Q: What is the target, and where is its site?

A: It is a bacterial HicB family protein, possibly just one domain of it. The site combines a helix bearing hydrophobic and acidic side chains with a neighboring glycine-rich loop and strand.

Q: Here is the target sequence: MKTSDRYLKIVEWSEEDQCYVGTCPGLMLGGIHGDEEAKVYRELCQVVEEWIDIYEQDGEPLPEATAGREYSGKFVVRVGQDLHKALAIGAMRHGESLNEHCVHLLREERARYGENKRAQRISGRARPSRKR

And here is the starting nanobody: QVQLQESGGGLEQPGGSLRLSCATSGVFFLIKDLGWYRQAPGKQRELVATFKHGGRIEYADFVEGRFTISRDNAKNTVYLQMNGLRPEDTAVYYCHAEIFESSSRKTEEYWGQGTQVTVSS

Predicted starting complex, target first:
């Protein structure tokens, strides 16, 4: 198993850019693109290997593995006393548990975040720059 | 073409604060580094703060916890919050990006035009 196998690789169609986009979240900022899904994936694998070499050359510690990670749905967040109070009051006002209230807020923000990224790309992008 | 536009510099008193902004365009490339450098008159350009490779943050030692680098993904903007300003922080501050071009397998550096920060003595 190669080191690069530990990192999640994503290739997906971009309607905005009219091409396939390949990314590796957590390891790389940005991505690659192309017109053929399989070709983009092969190039992404090669670029990820080269990127890991750059980490090593620069003496940068590699991030935690992202491929094959399991998520229980349970985690702890330390929000401080002021925010904790605000969330507890908000839950009471909505007639729901603190957990239910937090989940609703997190779901709303996740949806707004994804929507903002799509809107921003649509407004600011003609297509990615490619060089020979 | 990647373009970097800085703003937010100015004149400030010792102990004061400024927030620098750098708007980026063309950010669909692989970003190796994205952050801030500074250059005082007669001195070499030096790192202040940067996001490395996958998002790890590096600060120069002289920052001593006074500055904070951050990003706003929705606005494609990187910020430098500068608190506890000192006269020795007087310099031109440059936004810097190092972009990996997958077709050539090379990185290219891009610099903004710079924004002046002056802290009175």
């Amino acid at each position: 198993m190669k080191t690069s196998d530990r990192y999640l690789k994503i290739v997906e169609w971009s309607e905005e850019d009219q091409c396939y986009v390949g990314t590796c979240p957590g390891l790389m900022l940005g991505g690659i693109h192309g017109d053929e899904e399989a070709k983009v994936y092969r190039e992404l694998c090669q670029v990820v290997e080269e990127w890991i070499d750059i980490y090593e050359q620069d003496g940068e510690p590699l991030p935690e593995a992202t491929a094959g990670r399991e998520y229980s749905g349970k985690f702890v967040v330390r929000v401080g006393q002021d925010l904790h109070k605000a969330l507890a009051i908000g839950a009471m006002r909505h007639g729901e548990s603190l957990n239910e209230h937090c989940v609703h807020l997190l779901r709303e923000e996740r949806a707004r975040y994804g929507e903002n990224k799509r809107a921003q790309r649509i407004s600011g992008r003609a297509r990615p720059s490619r060089k020979r | 073409q990647v373009q970097l536009q800085e703003s937010g510099g100015g004149l400030e008193q010792p102990g004061g604060s400024l927030r620098l902004s750098c708007a980026t365009s063309g950010v669909f490339f692989l970003i190796k580094d994205l952050g801030w450098y500074r250059q005082a008159p007669g001195k070499q350009r030096e790192l202040v703060a940067t996001f490395k490779h996958g998002g790890r943050i590096e600060y120069a030692d002289f920052v001593e916890g006074r500055f904070t680098i951050s990003r706003d993904n929705a606005k494609n903007t990187v910020y430098l919050q500068m608190n506890g300003l000192r006269p020795e922080d007087t310099a031109v501050y440059y936004c810097h990006a190092e972009i990996f071009e997958s077709s050539s397998r090379k990185t290219e550096e891009y610099w903004g035009q710079g924004t002046q920060v002056t802290v009175s003595s």

How do they meet?

A: All structures and binding outcomes here are predictions from modeling, not measurements. Numbering is sequential along each chain, with no antibody scheme. In CDR1, L30 and I31 lie against the target's loop, while K32 pairs with target D58. In CDR2, H53 hydrogen-bonds to target D58 and R56 pairs with target E60. CDR3's F100 rests on target W51 and I54.

Q: Mutations are all in the nanobody. What does the first round, F28N/L30G/R56Y, do?

A: It is disfavored by the calculation, so the start remains the current lead. No reliable pose emerges. Glycine removes the side chain that met target M28, G31 and W51, and tyrosine cannot keep the salt bridge to target E60. Either loss could matter, whereas F28 only grazed the target.

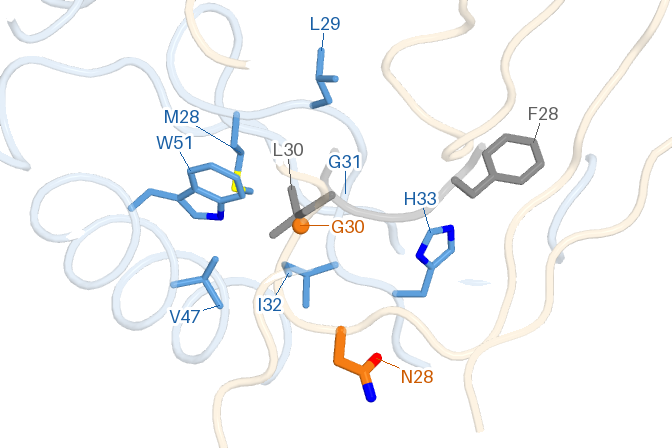
L30G and F28N near target M28, G31 and W51, with old side chains gray, new ones orange and target residues blue. These views use one predicted model apiece and draw its polar contacts as dashes; the text counts only contacts that most of the models share.

Q: What about F28I/I31R/G55R?

A: The calculation strongly disfavors it, and the binder has no dependable placement. I31 lay against target L29 and shared a backbone hydrogen bond with it, and CDR2's G55 brushed the same leucine. Long, charged arginines plausibly suit that hydrophobic spot poorly.

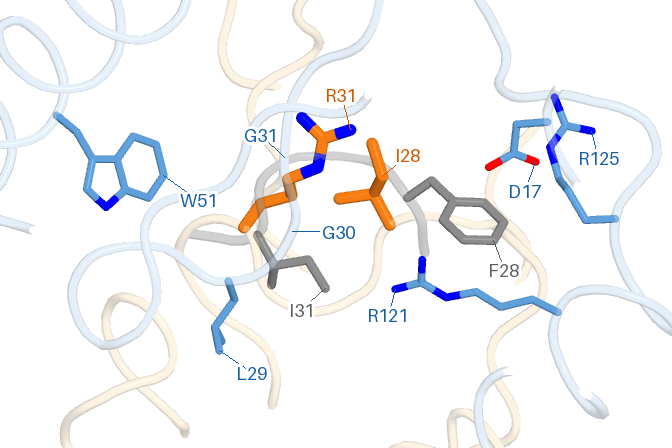
F28I and I31R laid onto the earlier pose, near target D17, L29 and G31.

Q: And F28Q/K32P/R105D?

A: This is also heavily disfavored, with no trustworthy pose. F28 and CDR3's R105 were marginal contacts, but K32 lay along target W51 and I54 and paired with target D58. Proline removes that charge and constrains the backbone, making it the likeliest cause.

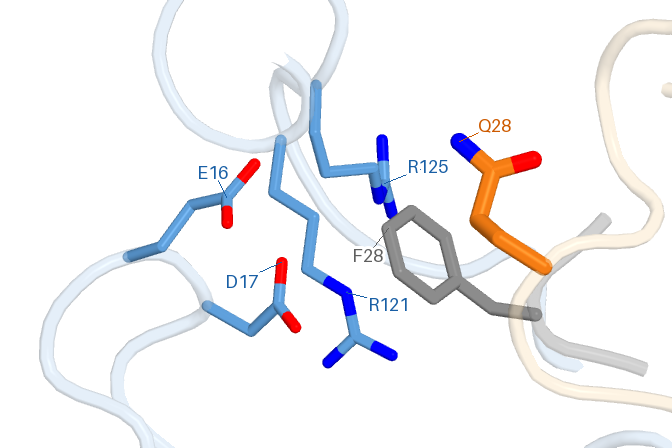
F28Q laid onto the earlier pose, near target E16 and D17.

Q: How does I31L/D33E/H53Y fare?

A: It is favored by the calculation and becomes the current lead. L31 keeps both the packing and the backbone bond with target L29, which E33 now skims. Y53 retains the hydrogen bond to target D58 and lies against target W51 and Y55, a fitting neighborhood for an aromatic ring. The pose shifts: binder F51 reaches target L29, framework K75 pairs with target E16 and D17, and K32 leaves target I54. No single mutation can be credited.

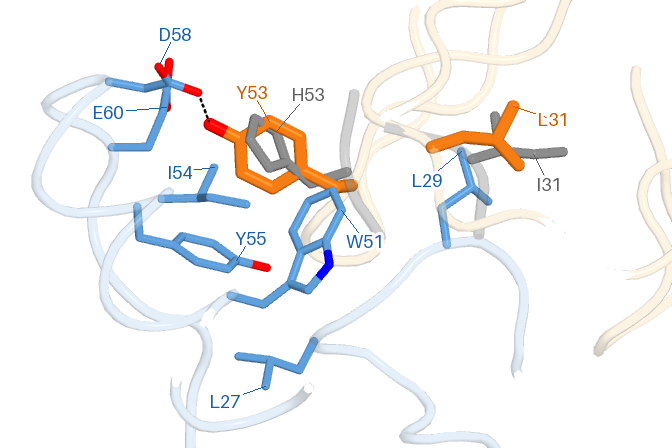
H53Y and I31L among target L29, W51, Y55 and D58.

Q: What happens with L30F/L34G in CDR1?

A: The calculation disfavors it by a wide margin. F30 keeps leucine's contacts with target M28, G31, I32 and V47 but loses target W51. As the pose moves, F100 also loses that tryptophan and K75 parts from target D17. L34 only brushed target L29, but its inward-facing side chain may support the nanobody's fold, which glycine cannot do.

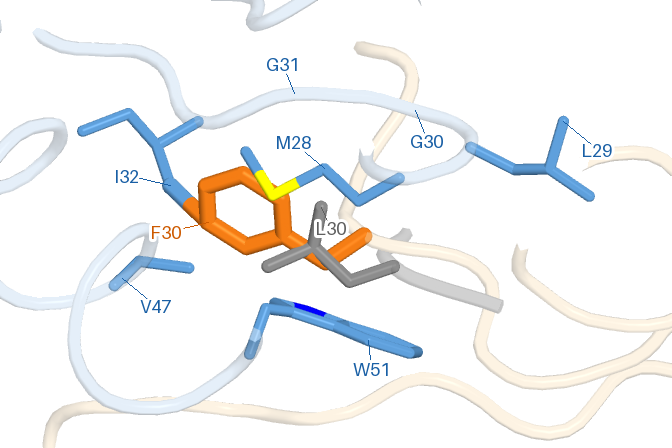
L30F beside target M28, I32, V47 and W51.

Q: Next is F28Y/L31V. What is the result?

A: The calculation is indifferent, and the current lead stays. F28, by now resting on a patch including target D17, V21 and H33, becomes a tyrosine that hydrogen-bonds to that aspartate. V31 still touches target L29 but loses the backbone bond, while Y53 gains one to the same residue. These exchanges may cancel.

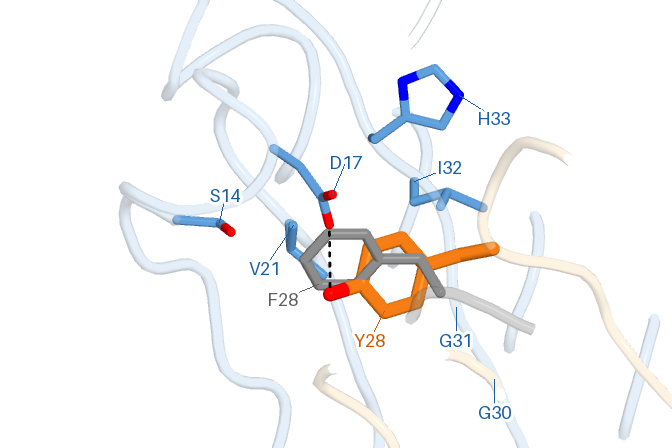
F28Y near target D17, V21 and H33.

Q: What does F28G/F29Y/E101D do?

A: Favored by the calculation, it takes over as the current lead. G28 gives up the ring's contacts, and the pose shifts. Binder F29 had a backbone bond to target G31; Y29 instead nestles against target I32 and V47, with a backbone-mediated hydrogen bond to target W51. L30 trades several contacts for target E50, framework R71 bonds to target L29's backbone, and R105 bonds to target Q57. CDR3's D101 stays clear of the target. Glycine may let CDR1 reseat, though nothing isolates its role.

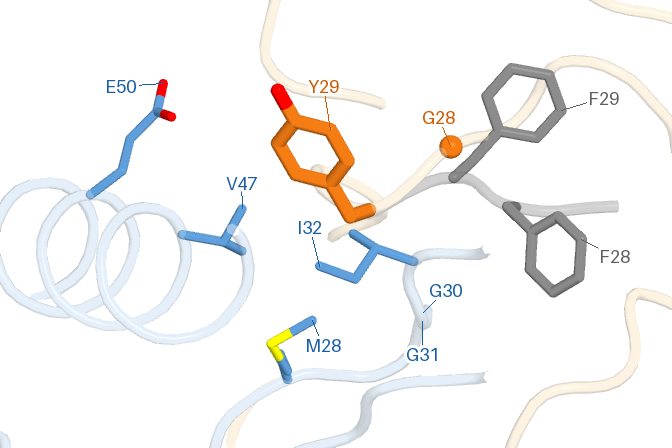
F29Y and F28G with the old binder laid onto the new pose, near target G31, I32 and V47.

Q: How about G28Y/L34W/K52M?

A: It is sharply disfavored. Y28 adds packing on target G30, G31 and H33 and a hydrogen bond to the histidine, while W34 and CDR2's M52 only graze target L29, like their predecessors. The pose shifts and R105 loses target Q57. The contacts hardly explain so large a drop; tryptophan may crowd the nanobody's interior.

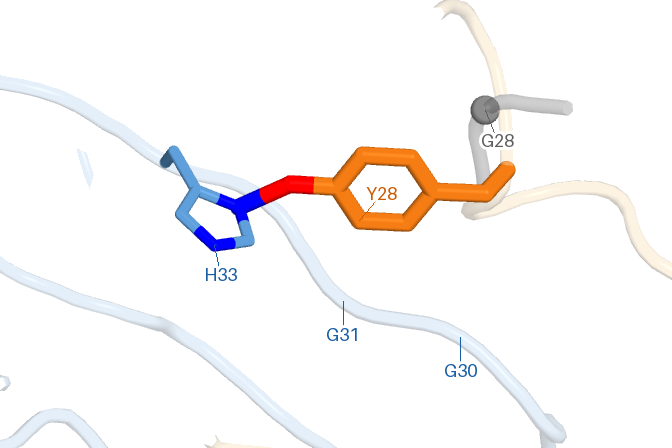
G28Y beside target G30, G31 and H33.

Q: And K32L/Y53F/R56W?

A: The calculation disfavors this severely and finds no convincing pose. The mutations remove the salt bridge and hydrogen bond to target D58, along with the salt bridge to target E60. Hydrophobic replacements probably leave this acidic edge without suitable partners.

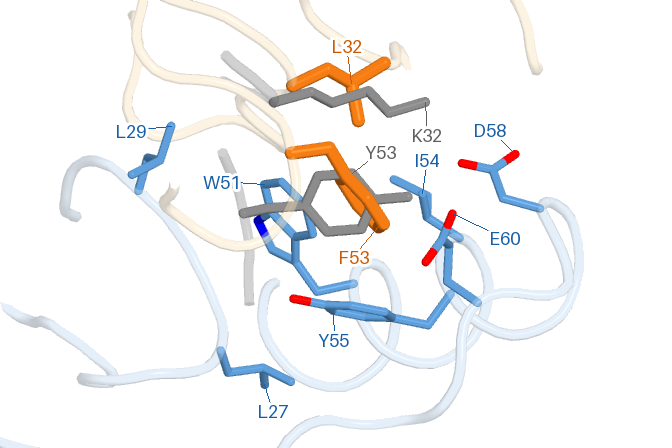
Y53F and K32L near target W51, Y55, D58 and E60.

Q: What comes of Y29H/E33G/S102G?

A: It is neither favored nor disfavored, so it is not carried forward. H29 reproduces tyrosine's contacts with target I32, V47 and W51, suggesting that a smaller polar ring suffices. E33 and CDR3's S102 only skimmed target L29 and E50, respectively, so little is given up there.

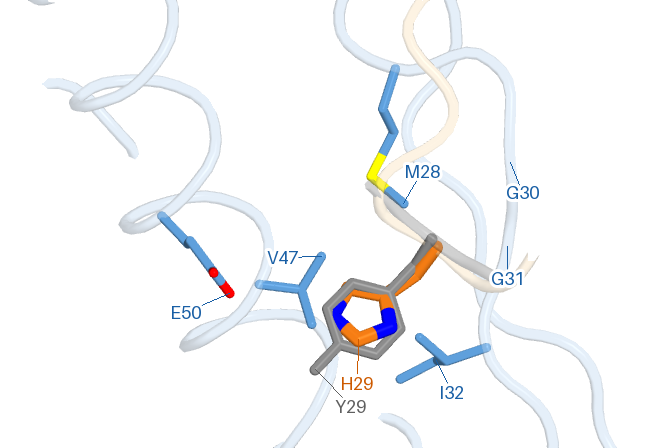
Y29H near target I32 and V47.

Q: What about F100Y/T107D in CDR3?

A: The calculation favors the pair, making this the current lead. Y100 rests on target I54 as phenylalanine did, and neither T107 nor D107 makes a lasting contact. L30 loses target E50 and R105 loses its bond to target Q57, so the contacts do not account for the improvement.

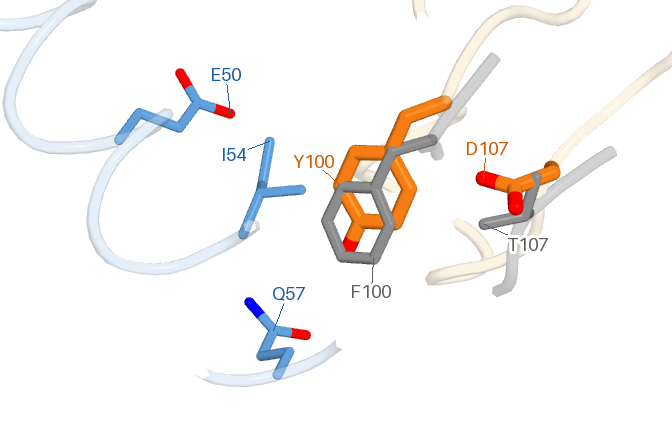
F100Y and T107D with target E50, I54 and Q57.

Q: Does E33A/S103E change anything?

A: It comes out level, and the current lead is kept. A33 skims target L29 as glutamate did, and CDR3 position 103 stays away from the target. Neither side chain appears to matter much.

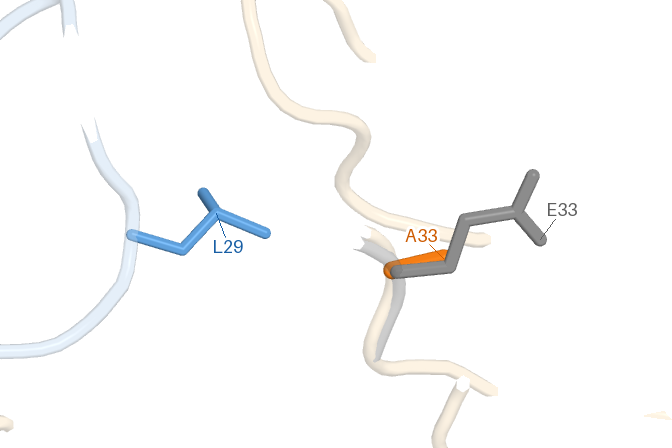
E33A beside target L29.

Q: How does L31E/F51Y/G54D do?

A: It is strongly disfavored by the calculation. E31 and Y51 still meet target L29, and E31 adds a hydrogen bond to target G30's backbone. In CDR2, D54 touches target Y55 but lacks glycine's backbone bond to it. Binder G55 loses its backbone bond to target G26, and Y53 loses target E60. A charge against leucine and a disturbed CDR2 turn are both plausible costs.

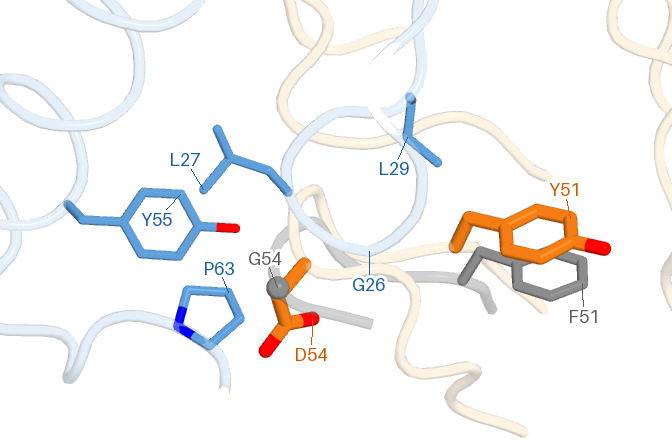
G54D and F51Y near target G26, L29 and Y55.

Q: And L31R/K32G?

A: Again the calculation heavily disfavors the variant, leaving its placement uncertain. Arginine replaces the hydrophobic partner of target L29, and glycine removes the lysine that spanned target W51 and D58. Moving the positive charge one position along apparently does not compensate.

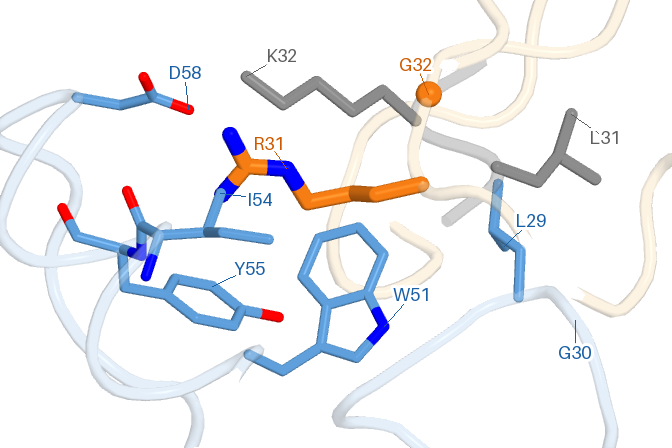
L31R and K32G laid onto the earlier pose, near target L29, W51 and D58.

Q: What does Y29F/F51N/Y110W do?

A: This round is disfavored. F29 holds none of tyrosine's contacts with target I32, V47 and W51, and N51 only brushes target L29, where phenylalanine sat snugly. CDR3 position 110 remains out of contact. K75 pairs with target E16 and L30 regains target E50, but G55 loses target G26. Reduced hydrophobic packing is a reasonable explanation.

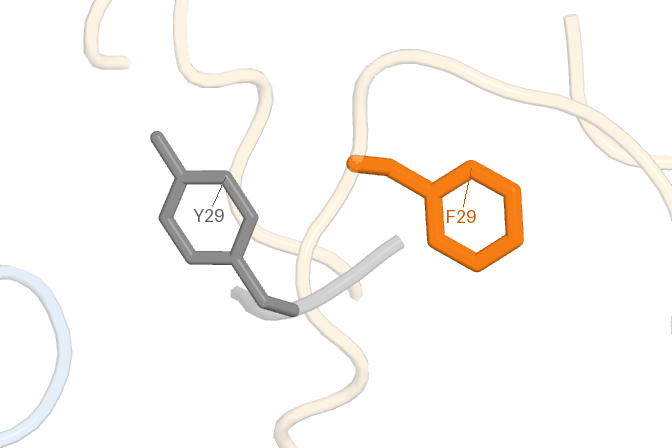
Y29F with the old binder laid onto the new pose, with no target residue close enough to draw.

Q: What about L30D/E33A/G55D?

A: The calculation disfavors it. D30 swaps leucine's contact with target W51 for a salt bridge to target R130. D55 touches target G26 without glycine's backbone bond, although Y29 gains one to target G31. E33A was tolerated earlier, which points toward the aspartates as the cost.

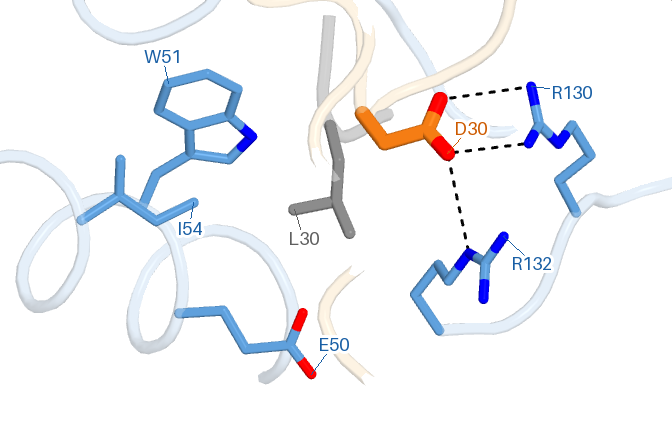
L30D near target W51 and R130.

Q: Which design is best overall?

A: The one carrying F28G/F29Y/I31L/D33E/H53Y/F100Y/E101D/T107D. Its predicted binding is far better than the start's, though the modeled interface is only moderately confident.

Its sequence is: QVQLQESGGGLEQPGGSLRLSCATSGVGYLLKELGWYRQAPGKQRELVATFKYGGRIEYADFVEGRFTISRDNAKNTVYLQMNGLRPEDTAVYYCHAEIYDSSSRKDEEYWGQGTQVTVSS

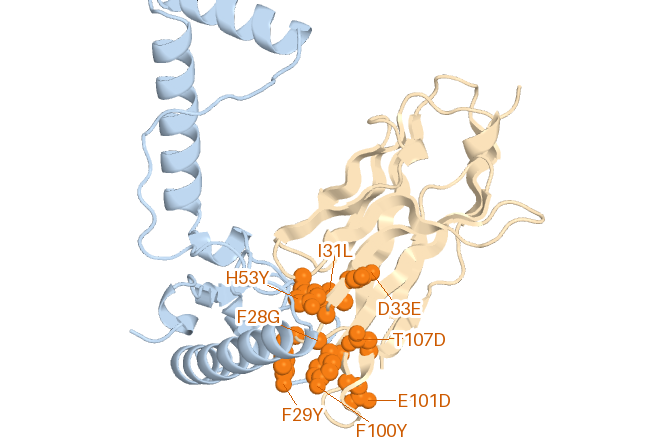
The final complex, with the target pale blue, the binder pale orange and side chains that differ from the start as orange spheres.

Q: What does this target want from a binder?

A: The predictions favor hydrophobic cover for its loop and helix, with polar partners along its acidic edge. In CDR1, that means a polar ring, tyrosine or histidine, at 29 against target I32 and V47, leucine at 30 against target W51, and an aliphatic residue at 31 against target L29. K32 serves both target W51 and D58, and glycine at 28 accompanies the best pose.

In CDR2, they favor F51 on target L29, Y53 bonding to target D58, glycines at 54 and 55 for backbone bonds, and R56 opposite target E60. CDR3 supplies an aromatic at 100 against target I54, while framework R71 and K75 meet target L29 and E16. Binder positions 33, 102 and 103 seem tolerant.

The predictions argue against charges at binder positions 30 and 31, replacing L34 or the CDR2 glycines, and stripping away the partners of target D58 and E60. Since every round combines mutations, these single-position preferences remain inferences.